# Changes to a nanobody against a glucitol/sorbitol-specific IIA component

The target is the PTS system glucitol/sorbitol-specific IIA component from Enterococcus asini.

Target sequence: MIDGKIIDIGEEALAEDDNLVLFFGPTVTPGLRPYAVVQEITRPEEITLRVGRQILFGGESYQIQAVGSLAEANLKAIGHVTMVFGEVSQPELVNAIYLSPAKVPDFTVGQLIQYPGGAQDE

Starting nanobody, numbered sequentially along the chain: QVQLVESGGGLVQAGGSLKVSCAASGRTSRILAMAWFRQAPGKEREFVSGIDILGDTDYADSVKGRFTISRDNTKNTVSLQMDSLKPEDTAVYYCAASKEALVPLSSREGYQYWGQGTQVTVSS

In silico complex, binder last:
């Protein structure tokens, strides 16, 4: 698995009435940073997003239900992805990963995120 | 779930002014952009104007200098002030909203939520 770490949580990033969480890498613009969970990924180019694979948030396992058409590319390039903790929407968000269960993790600065990919996922 | 409701459409004479408004309700947190598109009979829906959460705006060339988009960040309401109206501006005006980042304001595919539209008719 490929390790990422939460390095900052914007003051508007986590809303109690929404199952959607916006992630960016460290290059996020100042204007968007307040709305994002900021992560730093060790080997982002090795990430492979596939339905049925898992993402770990602080050791908690979430299963990938769907992957938006731009999600893997933007996650690799700049750490950007929209995490949706619930049912796949219509229309599908192009930068989203849809995850189960439908519970938003308790995100904290310093928390480990583990993405599928690398040698162990061959 | 985001619901968009347009208002303020109507009939106006050429050279006149009209303001259309759109209110978002439901899960409106993290609406990152709102826009107006329009569709005249027999034509494809086209971009008119958009505004993002930072206040940055874009306008179609055909409306630049005549139309002004504004957003009330506290209510997730977008308005389009349309001045110096021409018969060519006759269309159904649709409000759109996006929860996506990194998509140009003019890109129709960047908007997940759409209103029912409001008719604007400009008579000569």
């Amino acid at each position: 698995m490929i390790d990422g770490k939460i390095i900052d949580i914007g003051e508007e990033a986590l809303a109690e009435d929404d199952n959607l969480v916006l992630f960016f890498g460290p290059t996020v613009t100042p204007g968007l940073r307040p709305y994002a969970v900021v992560q730093e990924i060790t080997r982002p180019e090795e990430i492979t997003l596939r339905v049925g694979r898992q993402i770990l948030f602080g050791g908690e396992s979430y299963q990938i239900q769907a992957v938006g058409s731009l999600a893997e590319a933007n996650l690799k390039a700049i750490g950007h992805v929209t995490m949706v903790f619930g049912e796949v929407s219509q229309p599908e968000l192009v930068n989203a990963i849809y995850l189960s269960p439908a519970k938003v993790p308790d995100f904290t600065v310093g928390q480990l995120i583990q993405y599928p990919g690398g040698a162990q996922d061959e | 779930q985001v619901q968009l409701v347009e208002s303020g459409g109507g009939l106006v004479q050429a050279g006149g002014s009209l303001k259309v408004s759109c209110a978002a309700s439901g899960r409106t947190s993290r609406i990152l952009a709102m826009a107006w598109f329009r569709q005249a009979p027999g034509k494809e829906r086209e971009f008119v104007s958009g505004i993002d959460i930072l206040g940055d705006t874009d306008y179609a060339d055909s409306v630049k200098g005549r139309f002004t988009i504004s957003r009330d960040n506290t209510k997730n309401t977008v308005s389009l002030q349309m001045d110096s109206l021409k018969p060519e501006d006759t269309a159904v005006y649709y409000c759109a909203a996006s929860k996506e980042a990194l998509v140009p304001l003019s890109s129709r595919e960047g908007y997940q939520y759409w209103g029912q539209g409001t008719q604007v008719t400009v008579s000569s």

All structures and binding outcomes here are computed predictions, not measurements.

## Step 1

S29->H + Q112->F is predicted to bind worse than the starting design. In CDR1, H29 gives up serine's hydrogen bonds to target D17 and D18, instead bonding to the E12 backbone and touching A15. In CDR3, F112 keeps glutamine's packing against target P91 and L93 and adds E92. The lost bonds may outweigh these gains, and neither change is kept.

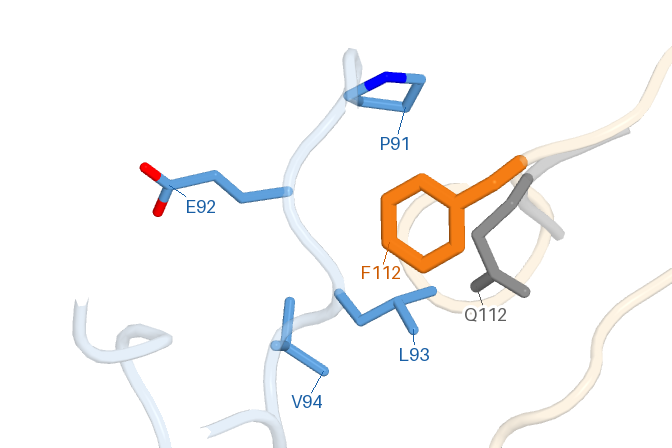
Q112->F beside target P91, E92 and L93, with the old side chain gray, the new one orange and target residues blue. Throughout, dashed lines are the polar contacts of just the one model drawn; some don't hold up in repeat predictions, and the text doesn't count them.

## Step 2

E100->T + L102->F, both in CDR3, lowers predicted affinity. E100 lies along target L93, V94 and N95 and hydrogen-bonds to the backbone of the last two, whereas T100 only packs against L93 and N95. F102 adds target I78 to leucine's contacts with F24 and H80. Threonine may be too short here, though the ring could also be responsible.

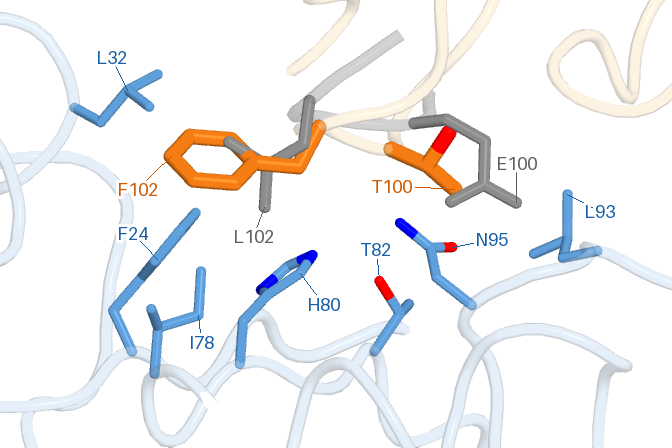
E100->T and L102->F near target F24, I78, H80, L93 and N95.

## Step 3

R30->P + A101->T is predicted to be damaging. CDR1's R30 forms a salt bridge with target D18 and hydrogen bonds to the A13 and L20 backbone. Proline can do neither and rests against target Y35. In CDR3, T101 loses alanine's packing on target F24 and its backbone bond to N95. Either loss could explain the decline.

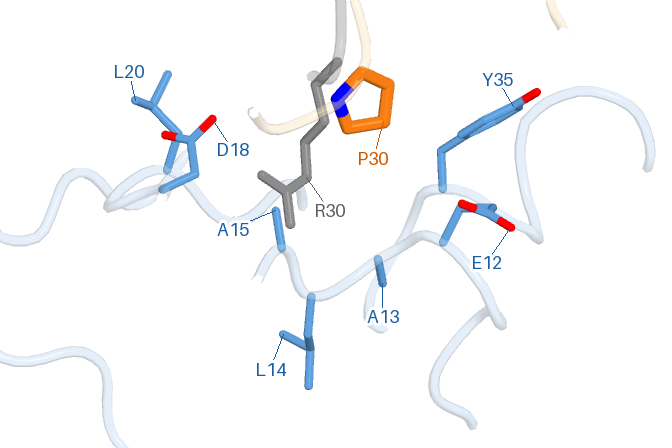
R30->P among target A13, D18, L20 and Y35.

## Step 4

R27->M + L102->I leaves predicted affinity about the same. M27 in CDR1 settles against target D18, which arginine only brushed. I102 meets target F24 and H80 just as leucine did, suggesting that either aliphatic shape fits. The starting design remains the best design so far.

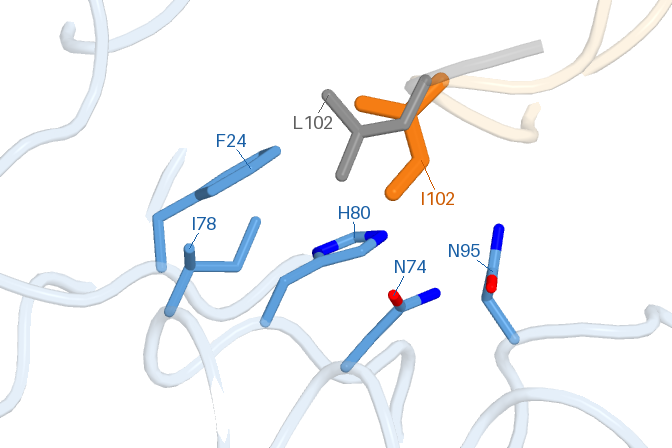
L102->I next to target F24 and H80.

## Step 5

With R30->K + S107->I, predicted affinity is higher, and both changes carry forward. K30 keeps the hydrogen bonds to the target's A13 and L20 backbone and packs against A13 and L22, without the D18 salt bridge. Nearby, binder R27 and T28 gain hydrogen bonds to target E16. Neither residue at CDR3 position 107 makes steady contact, so a better-seated CDR1 is a possible, unproven explanation.

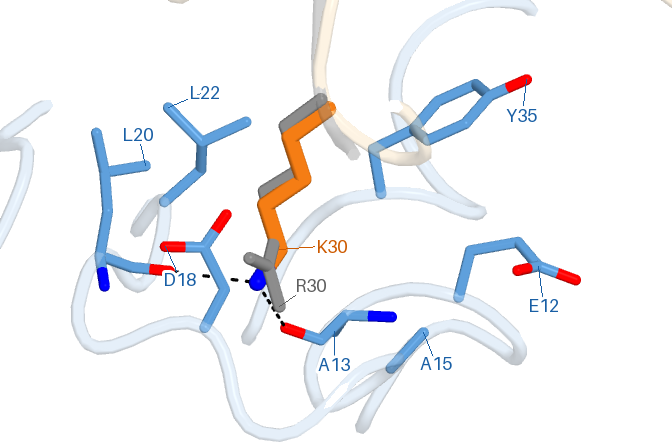
R30->K near target A13, D18, L20 and L22.

## Step 6

G26->A + Y111->Q is predicted to bind far worse than the best design so far. G26 in CDR1 only grazes target E16, and Y111 in CDR3 grazes P91. Neither replacement holds a contact. Binder R27 and T28 lose their bonds to target E16, although K30 gains a salt bridge to D18. Such faint direct contacts hardly explain the drop, which may reflect altered loop shape.

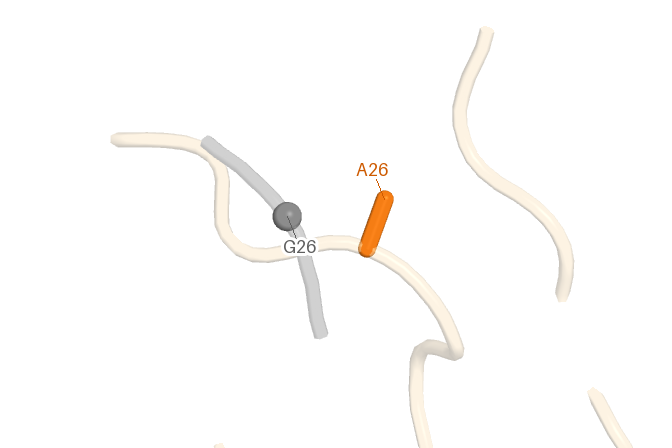
G26->A, with no target residue close enough to draw.

## Step 7

Predicted affinity is lower with S29->T + A101->I. S29 now hydrogen-bonds to target E16 through both backbone and side chain, while T29 merely skims A15. I101 exchanges alanine's F24 contact and N95 backbone bond for packing against target L32. Both replacements branch close to the backbone, which may crowd these sites.

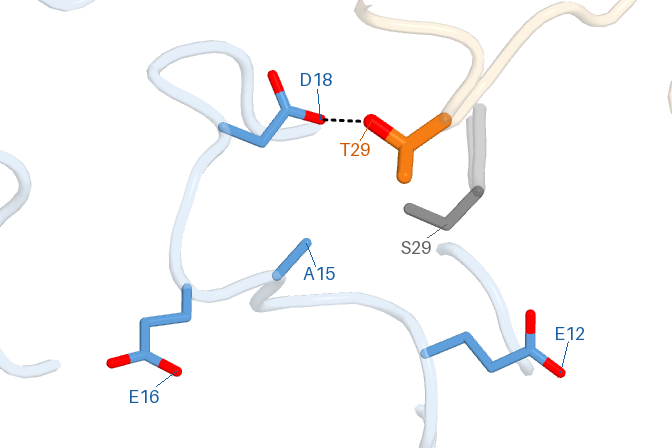
S29->T near target A15 and E16.

## Step 8

E100->M + G110->S, both in CDR3, is predicted to be advantageous and joins the best design so far. M100 gives up glutamate's hydrogen bonds to target V94 and N95 and packs against T82, L93 and N95. Binder L54 and A101 now reach target L32, and the A101 backbone bonds to H80. S110 makes slight contact with target V94, where glycine had none. Methionine's long, nonpolar chain plausibly suits this patch, but its contribution is not isolated.

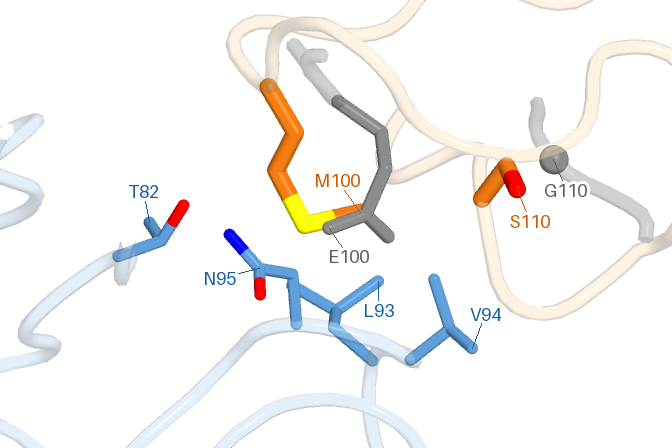
E100->M and G110->S beside target T82, L93, V94 and N95.

## Step 9

The CDR3 pair K99->V + V103->T is predicted to bind far worse. K99 forms a salt bridge with target D18 and lies against L20, while V103 touches target V94. The variant cannot be placed reliably on the target, so its contacts are unknown. Removing a charge pair and making a hydrophobic contact more polar could both contribute.

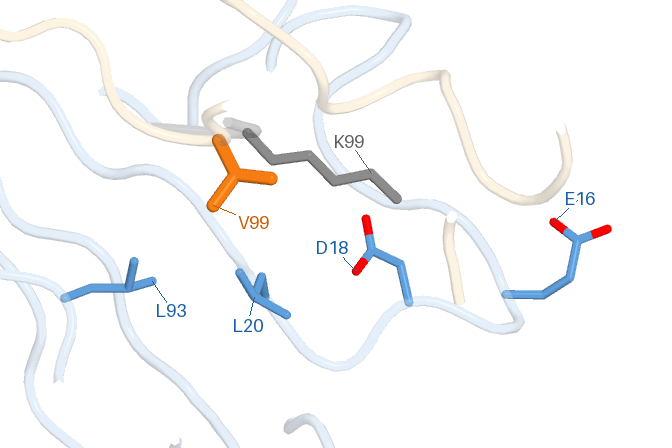
K99->V near target E16, D18 and L20.

## Step 10

S29->G + S110->V is predicted to be tolerated, with no clear gain, and is not adopted. G29 loses serine's side-chain bond to target E16 but keeps the backbone bond, so the hydroxyl seems dispensable. V110, like serine, stays at the fringe, grazing target L93 and V94.

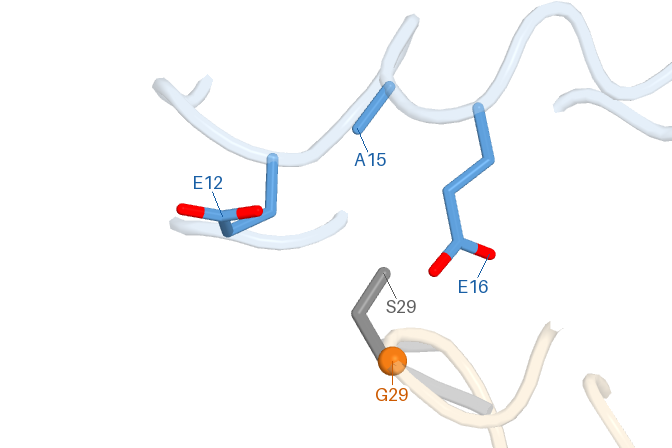
S29->G beside target A15 and E16.

## Step 11

Predicted affinity falls sharply with L54->R + E109->Y. In CDR2, leucine covers target G31 and L32, whereas arginine finds no stable partner. In CDR3, Y109 retains glutamate's P91 contact and backbone bond to target V94, but no longer packs against V94. Placing a charge at the nonpolar patch is a likely cost, though tyrosine may add to it.

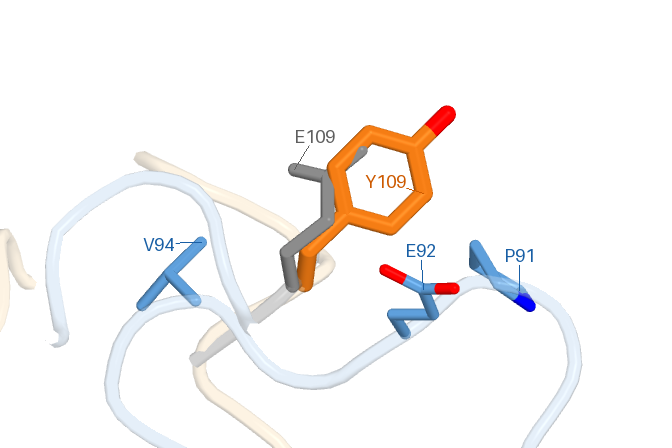
E109->Y near target P91, E92 and V94.

## Step 12

I53->Y + A101->S is predicted to be strongly damaging. CDR2's I53 rests against target Y35, but the larger tyrosine moves to G31 and L32, and binder L54 loses both of those contacts. S101 adds a hydrogen bond to target H80 while losing alanine's packing against F24. The new bond apparently cannot offset the disturbed hydrophobic fit.

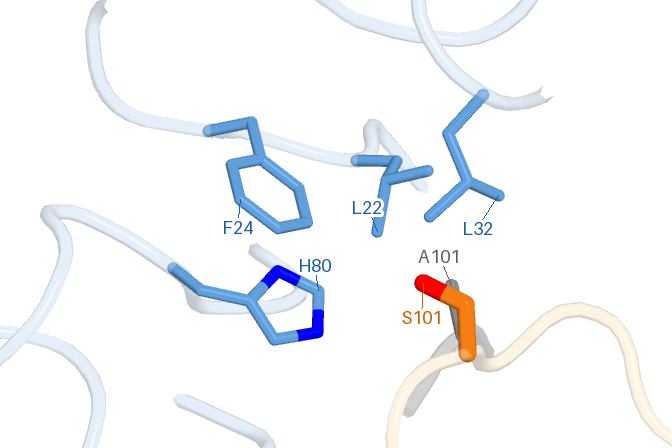
A101->S among target F24, L32 and H80.

## Step 13

T28->S + K30->R, both in CDR1, makes little difference to predicted affinity and is set aside. R30 keeps the bonds to the target's A13 and L20 backbone, forms the D18 salt bridge and touches E12 and Y35. S28 loses threonine's faint contact with target E16, and binder R27 and S29 lose hydrogen bonds to it. Gains and losses may cancel, and either basic residue appears workable at position 30.

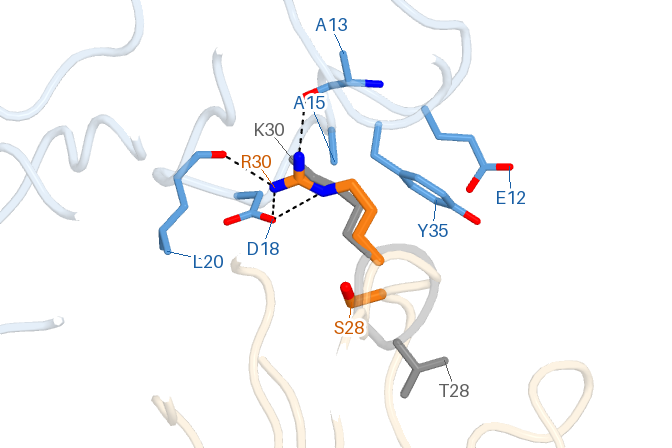
K30->R and T28->S near target A13, D18, L20 and Y35.

## Step 14

L32->W + E109->K gives much lower predicted affinity. The binder's L32, in CDR1, touches target Y35, but tryptophan lies against the target's own L32 instead. Binder L54 and A101 both lose that partner, and L54 also loses G31. K109 preserves glutamate's contacts with target P91 and V94. This points to crowding by the large ring, without ruling out the charge reversal.

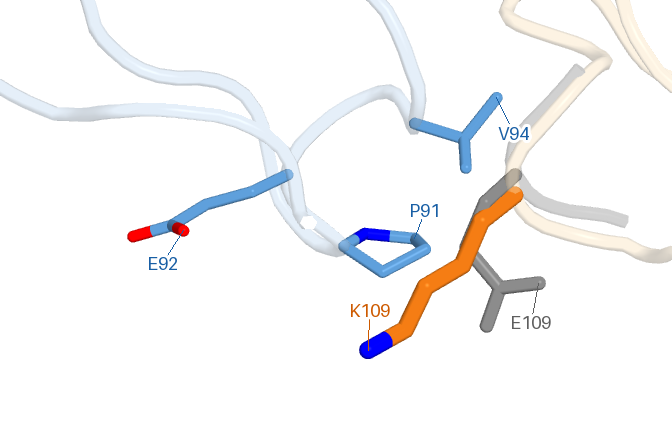
E109->K beside target P91, E92 and V94.

## Step 15

S29->E + A101->V is predicted to bind far worse. No dependable bound structure emerges, so explanations are tentative. E29 replaces a serine bonded to target E16 with a charge that E16 could repel. V101 adds bulk where alanine fits against target F24 and L32.

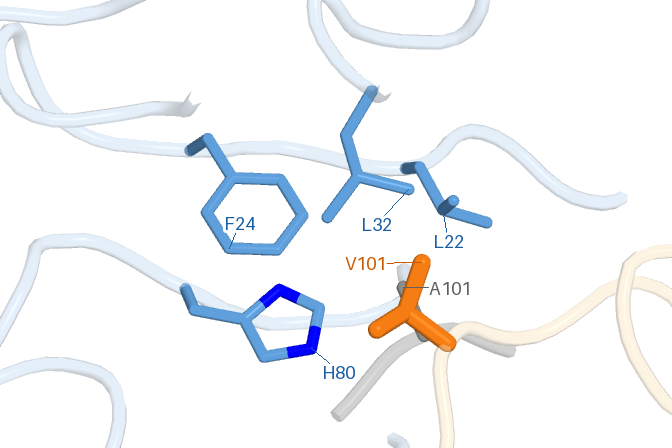
A101->V near target F24, L32 and H80.

## Step 16

S29->G + A33->M, both in CDR1, is predicted to bind better and is kept. G29 again retains only the backbone bond to target E16, and neither residue at position 33 contacts the target steadily. Binder K30 shifts a backbone-directed bond from target L20 to A15 and gains a salt bridge to D18. Binder K99 gains one to E16, while A101 loses its F24 contact. Since the pair containing S29->G in step 10 was neutral, M33 may help indirectly by shaping the loops, but it is never tested alone.

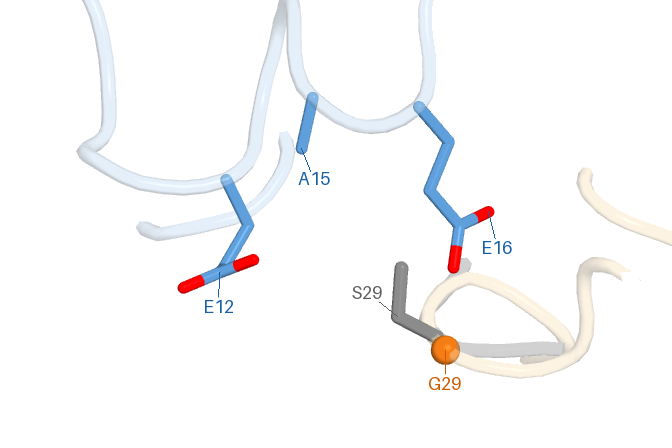
S29->G next to target E12, A15 and E16.

## The best design and what the target favors

The best design overall comes from step 16 and is predicted to bind far better than the start, with a confidently modelled interface. It carries S29->G + R30->K + A33->M + E100->M + S107->I + G110->S.

Final sequence: QVQLVESGGGLVQAGGSLKVSCAASGRTGKILMMAWFRQAPGKEREFVSGIDILGDTDYADSVKGRFTISRDNTKNTVSLQMDSLKPEDTAVYYCAASKMALVPLSIRESYQYWGQGTQVTVSS

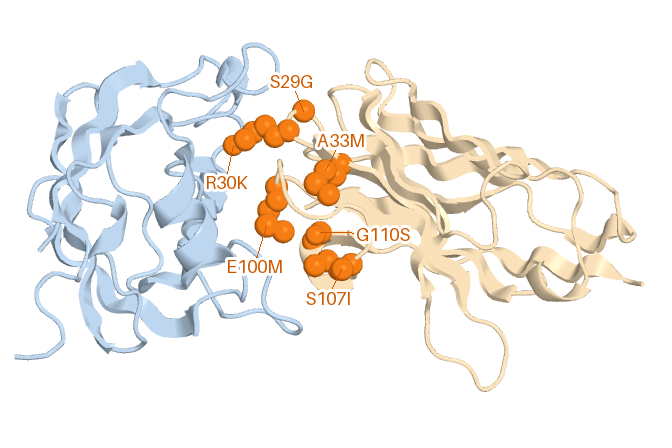
The final complex, with the target pale blue, the binder pale orange and side chains that differ from the start as orange spheres.

Every step pairs two changes, so preferences at single positions are inferences. At the target's acidic E16–D18 loop, the predictions favor lysine or arginine at binder position 30, lysine at 99, and glycine or serine at 29, whose backbone bonds to E16.

Against target G31, L32 and Y35, they favor aliphatic side chains at binder positions 32, 53 and 54. In CDR3, they favor methionine at 100 against target T82, L93 and N95, alanine at 101, and leucine or isoleucine at 102 against F24. Binder V103, I107 and E109 complete the contact around target V94.

The predictions argue against large aromatics at binder positions 32 and 53, arginine at 54, and removing the positive charge at 30 or 99. Every variant that enlarges A101, puts something larger than serine at 29, or replaces G26, Y111 or E109 is also predicted to bind worse.